# Designing a minibinder for a PTS sucrose transporter component

The target is a portion of the sac EIIBC component of the phosphotransferase system (PTS) from Gammaproteobacteria. The binding site combines a face of its β-sheet with neighbouring loops and helix edges.

Target sequence: MDFEQISRSLLPLLGGKENIASAAHCATRLRLVLVDDSLADQQAIGNVEGVKGCFRNAGQMQIIFGTGVVNKVYAAFTQVAGISESSKSEARRHRGKKA

Starting sequence of the helical, 82-residue minibinder: PSRKRLARDFLEEEFGGYDEDTEFDLRILDVILNGAKAINPTEDVLRMARQMSKYFSPADLAEARPYVEIFRILIADDDDDD

Co-folded model of the target and the binder:
Amino acid sequence: MDFEQISRSLLPLLGGKENIASAAHCATRLRLVLVDDSLADQQAIGNVEGVKGCFRNAGQMQIIFGTGVVNKVYAAFTQVAGISESSKSEARRHRGKKA
Amino acid sequence: PSRKRLARDFLEEEFGGYDEDTEFDLRILDVILNGAKAINPTEDVLRMARQMSKYFSPADLAEARPYVEIFRILIADDDDDD
């Protein structure tokens, strides 16, 4: 599985790197706060390699990957999108706890 | 080293850290895999399990099971292996 390629496929579908306010992950989900939610193509995200599902919950776009996969996607995605650790902390504190 | 310490070290390595977000998600998987035998699920965990279960194929669940079994070792109450 090519995590850089997956991340490069996801980013335009999320509205580009400037549309990513923050990012975090848990065991199976990449959790993203977007600047403009309408720029995300949720159906197309669901078709990206490795994505099991995609939904919005508690102000976040949540993208499900396989177990043990999402931390590697997260690492590649933050590099591709240029996201800092402070953005990661903000995504964790977002309302809608872990959802 | 104890079984609980080994379990925690494994999960930390596999998930790039072990924090309350990772634990919450592993509790969700425990509910999906083990149903009524899940260890001490909160209402939030139960709700998320119902929402997320449809996204995991049988193959996805088979991949998840080793991680959840190790997680259950870590969170089991008063295990003699401590």

All structures and outcomes here are computed, and none has been checked by experiment. Mutations are always in the binder, and each mutant is compared with the parent sequence, the best design so far.

## Glu20Asp, Asp25Pro, Arg47Asn and Phe56Met

What follows from these four mutations, which put a proline in helix 2? The mutant comes out far behind in the prediction, with no reliable binding pose.

In the parent, binder Asp25 hydrogen-bonds to the target's Ala27–Thr28 loop and forms a salt bridge with target Arg29. Proline can do neither and tends to disrupt helices. It is a likely culprit, though Phe56Met also removes a ring that rests on target Thr28 and Ile64.

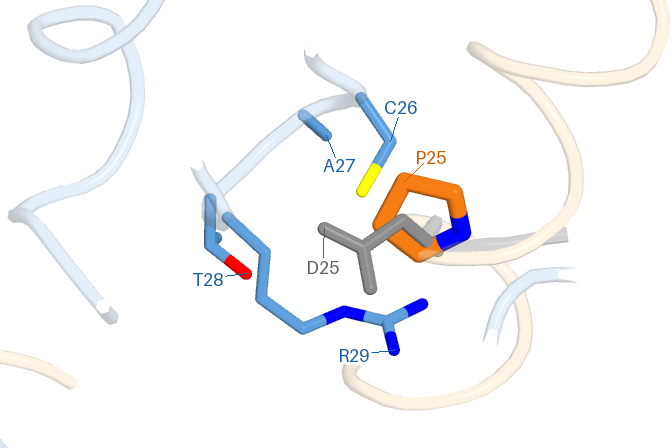
Asp25Pro laid onto the parent's pose, with the old side chain gray, the new one orange and target Cys26, Ala27, Thr28 and Arg29 blue. Each close-up shows one of several predicted models, with close polar atoms joined by dashes; some don't hold up in repeat predictions, and the text doesn't count them.

## Glu20Gln, Met48Arg, Met52Tyr and Phe56Tyr

How does a set including two new tyrosines fare? It comes out far behind in the prediction.

Binder Met48 and Met52, in helix 3, normally lie against target Phe55. Arg48 leaves that ring, while Tyr52 keeps it but loses target Arg29 and Ile64, and Tyr56 trades target Thr28 for Lys52. Poorer nonpolar packing may explain the decline.

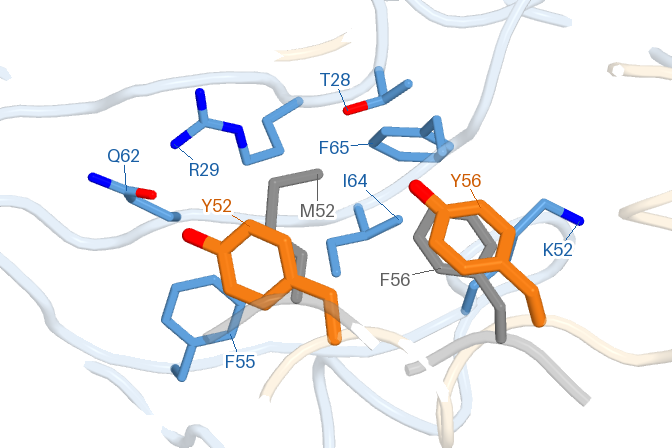
Met52Tyr and Phe56Tyr near target Thr28, Arg29, Lys52, Phe55 and Ile64.

## Glu14Asp, Asp21Asn, Asp60Pro and Ala64Phe

What happens with mutations spread over helices 1, 2 and 4? The mutant comes out far behind in the prediction and cannot be placed with confidence.

Binder Asp21 and Asp60 form salt bridges with target Arg31 and Lys52, respectively, and both charges are removed. That could matter, as could the bulk of binder Phe64, but the effects cannot be separated.

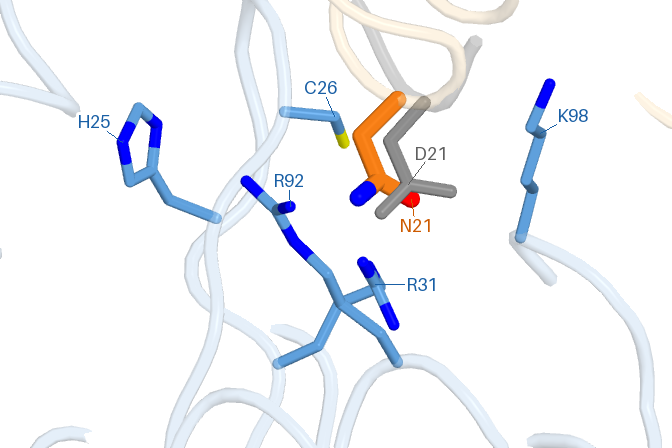
Asp21Asn laid onto the parent's pose near target His25, Cys26 and Arg31.

## Met48Gln

Can a polar side chain of similar length replace this helix 3 methionine? Glutamine comes out behind in the prediction.

It gives up the packing against target Phe55 and only grazes target Arg29 and Asn57. Binder Gln51 also loses that ring, and the salt bridge from binder Asp21 disappears. The aromatic surface seems to suit methionine better than an amide.

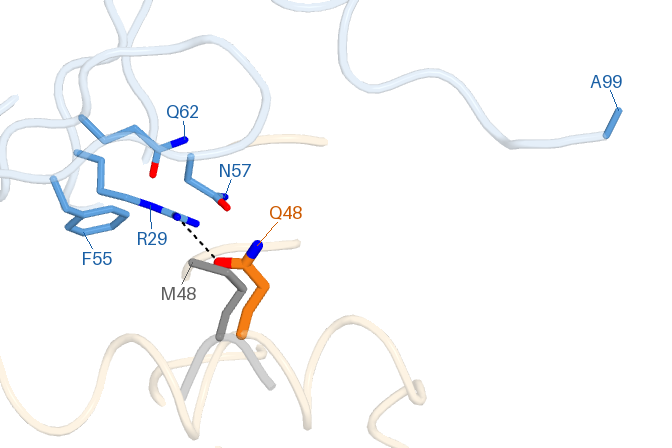
Met48Gln near target Arg29, Phe55 and Asn57.

## Phe15Tyr, Leu29Ile, Tyr55Met and Tyr67Phe

What about four swaps among largely hydrophobic side chains? Together they come out far behind in the prediction.

The contacts do little to explain this. Binder positions 15, 55 and 67 keep their partners, and Ile29 gains packing against target Thr28, although binder Gln51 slips off target Phe55. Methionine may cover the sheet less well than tyrosine's flat ring.

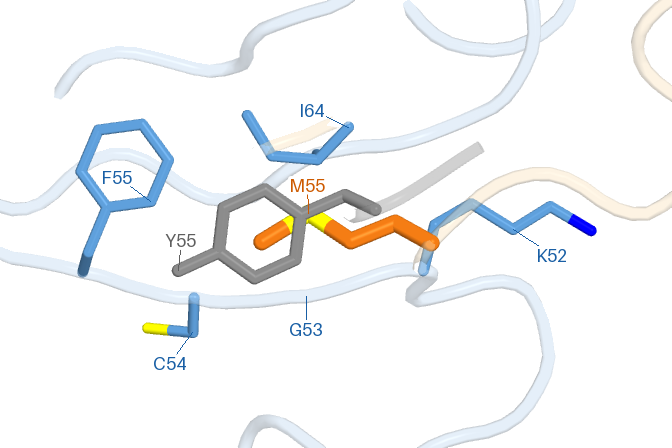
Tyr55Met beside target Lys52, Gly53, Phe55 and Ile64.

## Thr22Val

Does replacing a hydroxyl with a methyl in helix 2 matter? The mutant comes out about level in the prediction.

Binder Thr22 only brushes target Cys26 and Ala27, whereas valine settles against Cys26. The extra contact brings no clear benefit, and threonine stays.

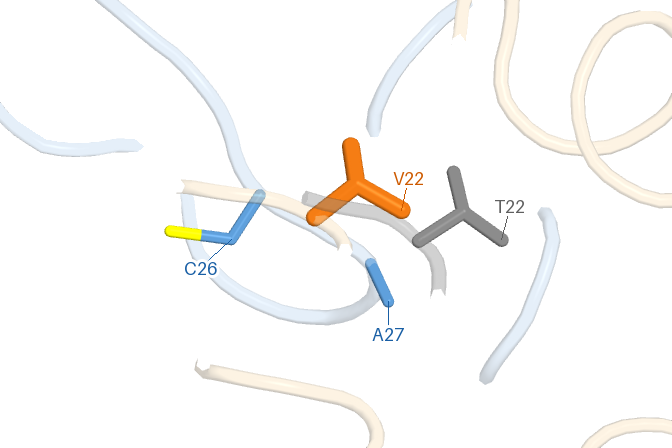
Thr22Val beside target Cys26 and Ala27.

## Phe56Ser

What does a small polar residue do in the loop after helix 3? Serine comes out far behind in the prediction, leaving no dependable pose.

Binder Phe56 spans target Thr28 and Ile64, linking the loop and sheet parts of the site. Serine is too short to fill that space. Since this is the only mutation, the ring appears central to the modelled interface.

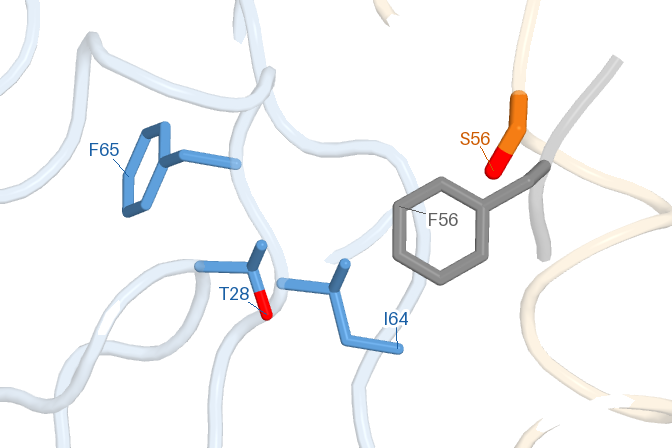
Phe56Ser near target Thr28, Ile64 and Phe65.

## Leu29Phe

How does a larger hydrophobic residue fare in helix 2? Phenylalanine comes out behind in the prediction.

Binder Leu29 lightly touches target Thr28 and Thr67. The new ring presses against Thr28, but binder Phe56 loses that same partner, while binder Leu26 and Met52 lose target Ala27 and Ile64, respectively. The added bulk probably crowds out useful packing.

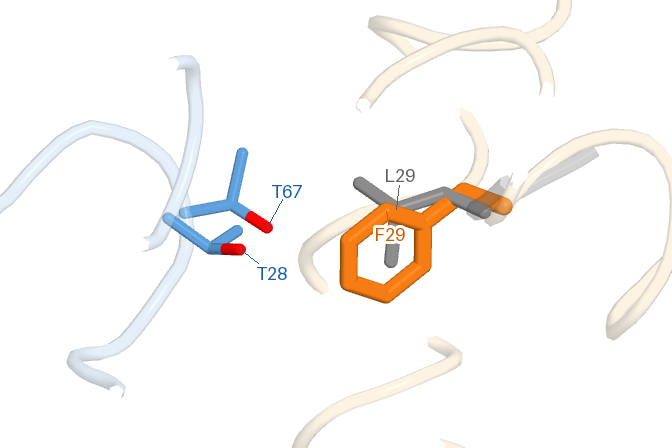
Leu29Phe beside target Thr28 and Thr67.

## Asp21Arg, Met52Gln, Tyr55Phe and Phe56Tyr

What if a charge reversal accompanies three changes around the end of helix 3? The mutant comes out far behind in the prediction, and its placement is uncertain.

Binder Arg21 would put a positive charge beside target Arg31, where aspartate makes a salt bridge. Binder Gln52 would bring an amide to target Phe55 and Ile64. Either could outweigh the subtler aromatic swaps, but neither is tested alone.

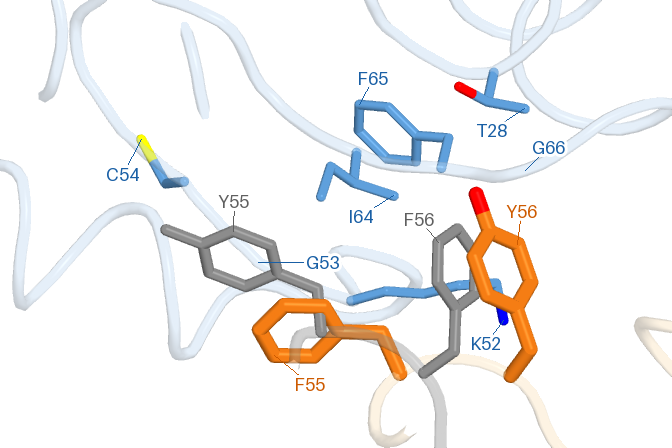
Tyr55Phe and Phe56Tyr near target Thr28, Lys52, Gly53 and Ile64.

## Glu14Gln

Does this helix 1 position need its charge? Glutamine comes out roughly even in the prediction.

Both versions make a backbone hydrogen bond with target Asn71, which plausibly explains why the charge matters little. The parent keeps glutamate.

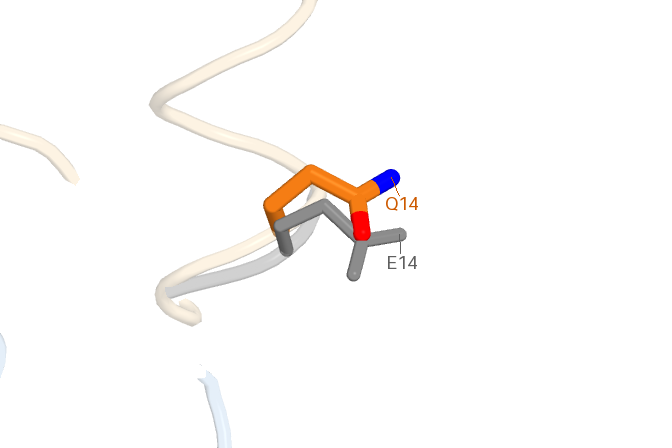
Glu14Gln, with no target residue near enough to be drawn.

## Gln51Arg

What does a longer, positive side chain do in helix 3? Arginine comes out ahead in the prediction.

Like glutamine, it lies against target Phe55, but it adds a hydrogen bond to the backbone of target Arg56. Its reach and its hydrogen-donating tip probably let it do both jobs. Gln51Arg joins the parent sequence.

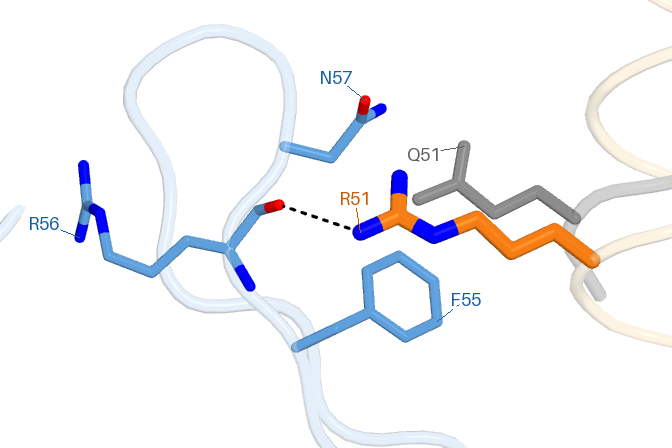
Gln51Arg beside target Phe55, Arg56 and Asn57.

## Glu14Leu, Asp21Glu, Met48Val and Arg51Met

How does the updated parent respond to these mostly nonpolar replacements? The mutant comes out far behind in the prediction, without a trustworthy pose.

Binder Met51 cannot make arginine's hydrogen bond, and Val48 may be too short to reach target Phe55. Binder Glu21 keeps its charge but extends it farther, possibly misaligning it with target Arg31. Each one's share is unknown.

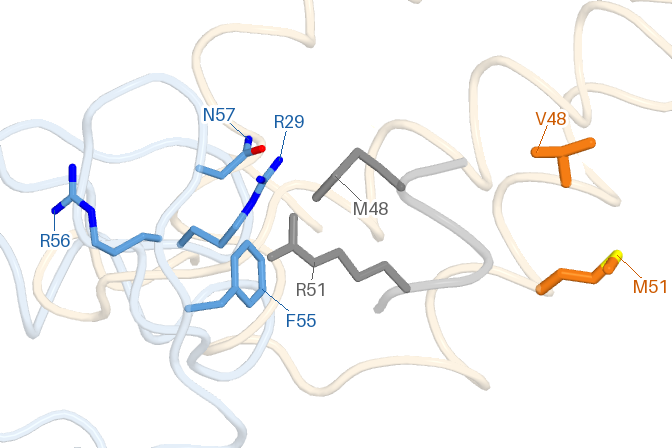
Arg51Met and Met48Val laid onto the parent's pose near target Arg29, Phe55, Arg56 and Asn57.

## Glu14Lys, Phe15Met, Asp21Asn and Tyr55Leu

What results from replacing two acids and two aromatic rings? This mutant comes out far behind in the prediction.

Binder Lys14 loses the hydrogen bond to target Asn71, and Met15 keeps target Ala27 but loses His25 and Thr67. Binder Asn21 still touches target Arg31, without a salt bridge, and Leu55 falls short of target Phe55. These losses probably add up.

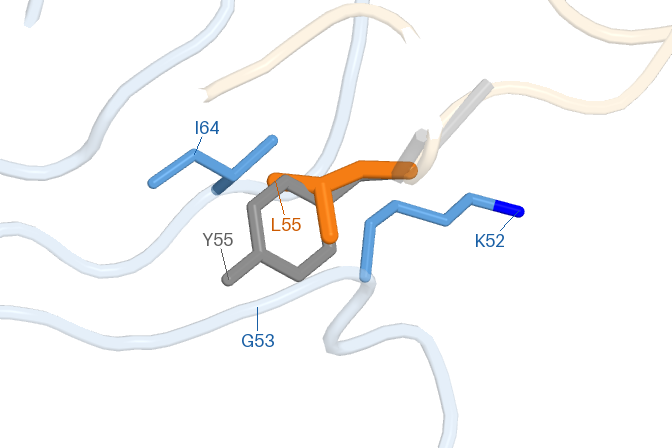
Tyr55Leu, with the parent laid onto the new pose, near target Lys52, Gly53 and Ile64.

## Gly17Tyr

What happens when the loop after helix 1 receives a large ring? Tyrosine comes out behind in the prediction.

Glycine has no lasting target contact, and tyrosine merely skims target Arg92. Binder Asp21 gains contact with target Arg95, while binder Ala64 loses target Thr67. In this pose, the ring may gain too little to repay the loss of glycine's flexibility.

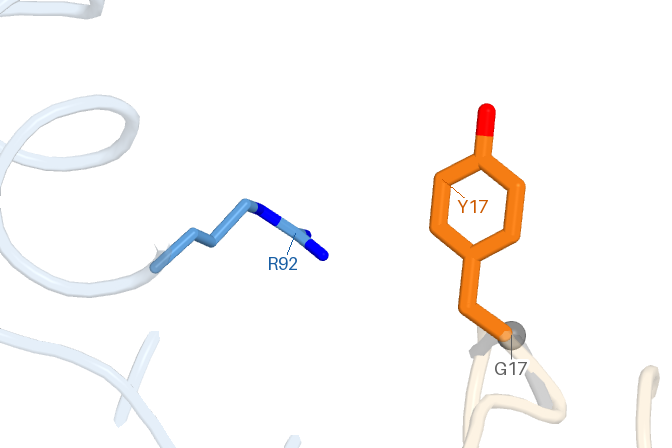
Gly17Tyr, with the parent laid onto the new pose, near target Arg92.

## Asp25Ile, Arg51Lys, Tyr55Pro and Ala64Lys

How do these mutations across helices 2, 3 and 4 fare? They come out far behind in the prediction, with no convincing pose.

Binder Ile25 cannot supply aspartate's hydrogen bonds or salt bridge. Binder Pro55 removes a ring from the target's sheet and may distort helix 3. Both are plausible causes, though the lysines could contribute.

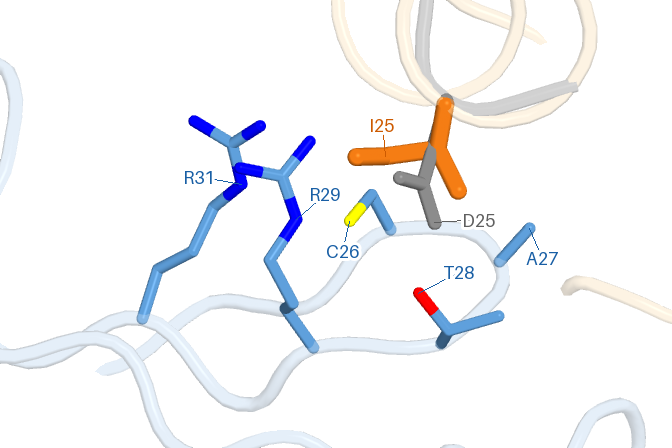
Asp25Ile laid onto the parent's pose near target Cys26, Ala27, Thr28, Arg29 and Arg31.

## Gly17Tyr, Thr22Ile, Phe24Glu and Asp78Glu

What does the loop tyrosine do alongside two helix 2 mutations and one in the tail? The combination comes out ahead in the prediction and becomes the parent sequence.

The pose shifts, and binder Tyr17 now rests on target His25 and hydrogen-bonds to its backbone. Binder Ile22 packs against target Cys26, Glu24 sits at the fringe of target Arg31, and Glu78 makes no steady contact. Binder Asp25 and Phe56 gain packing, while Phe15 and Tyr55 lose some.

Tyrosine alone does worse than glycine, so any benefit from it seems to depend on its companions and the shifted pose. No single mutation can take the credit.

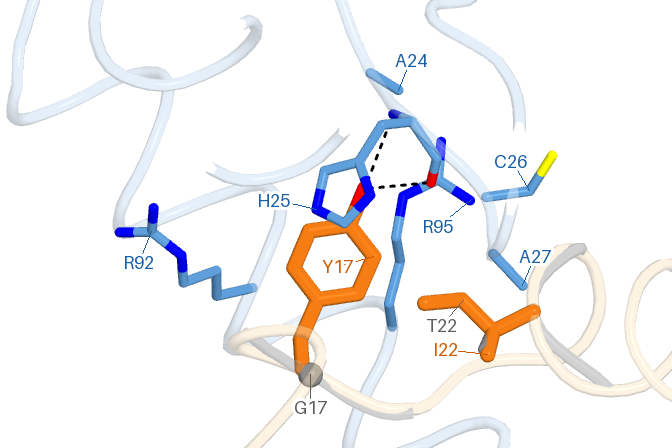
Gly17Tyr and Thr22Ile, with the parent laid onto the new pose, near target Ala24, His25, Cys26 and Ala27.

## The resulting design

The best design carries Gly17Tyr, Thr22Ile, Phe24Glu, Gln51Arg and Asp78Glu. It comes out far ahead of the starting design in the prediction, with a confidently modelled interface.

Final sequence: PSRKRLARDFLEEEFGYYDEDIEEDLRILDVILNGAKAINPTEDVLRMARRMSKYFSPADLAEARPYVEIFRILIADEDDDD

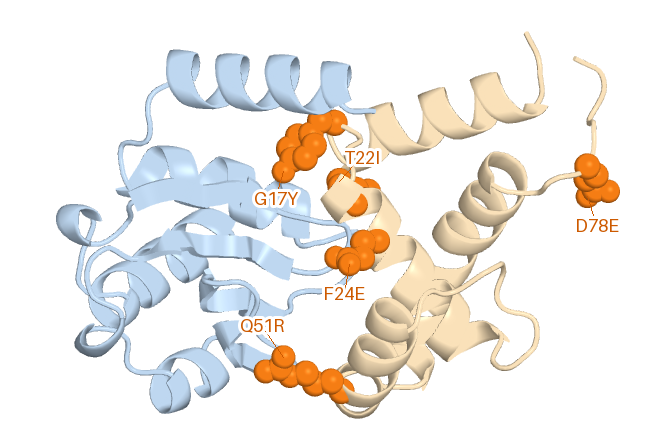
The final complex, with the target pale blue, the binder pale orange and side chains that differ from the start as orange spheres.

## What this target wants

The predictions favor nonpolar packing across target Thr28, Phe55 and Ile64. Single mutations support phenylalanine at binder position 56, methionine at 48, and arginine at 51, which also hydrogen-bonds to target Arg56 and Asn57 in the final model. Binder Met52 and Tyr55 complete this patch.

The models also keep acids facing the target's basic residues: binder Asp21 at Arg31, Asp60 at Lys52, and Asp25 at Arg29 and the adjoining loop. These are changed only in groups, so their individual importance is inferred. Binder Phe15 covers target Ala27, and Tyr17 against target His25 is favored only in combination.

Binder positions 14 and 22 tolerate conservative swaps. The predictions argue against a small polar residue at 56, an amide at 48 and extra bulk at 29, and less directly against prolines in the binding helices or loss of the salt bridges.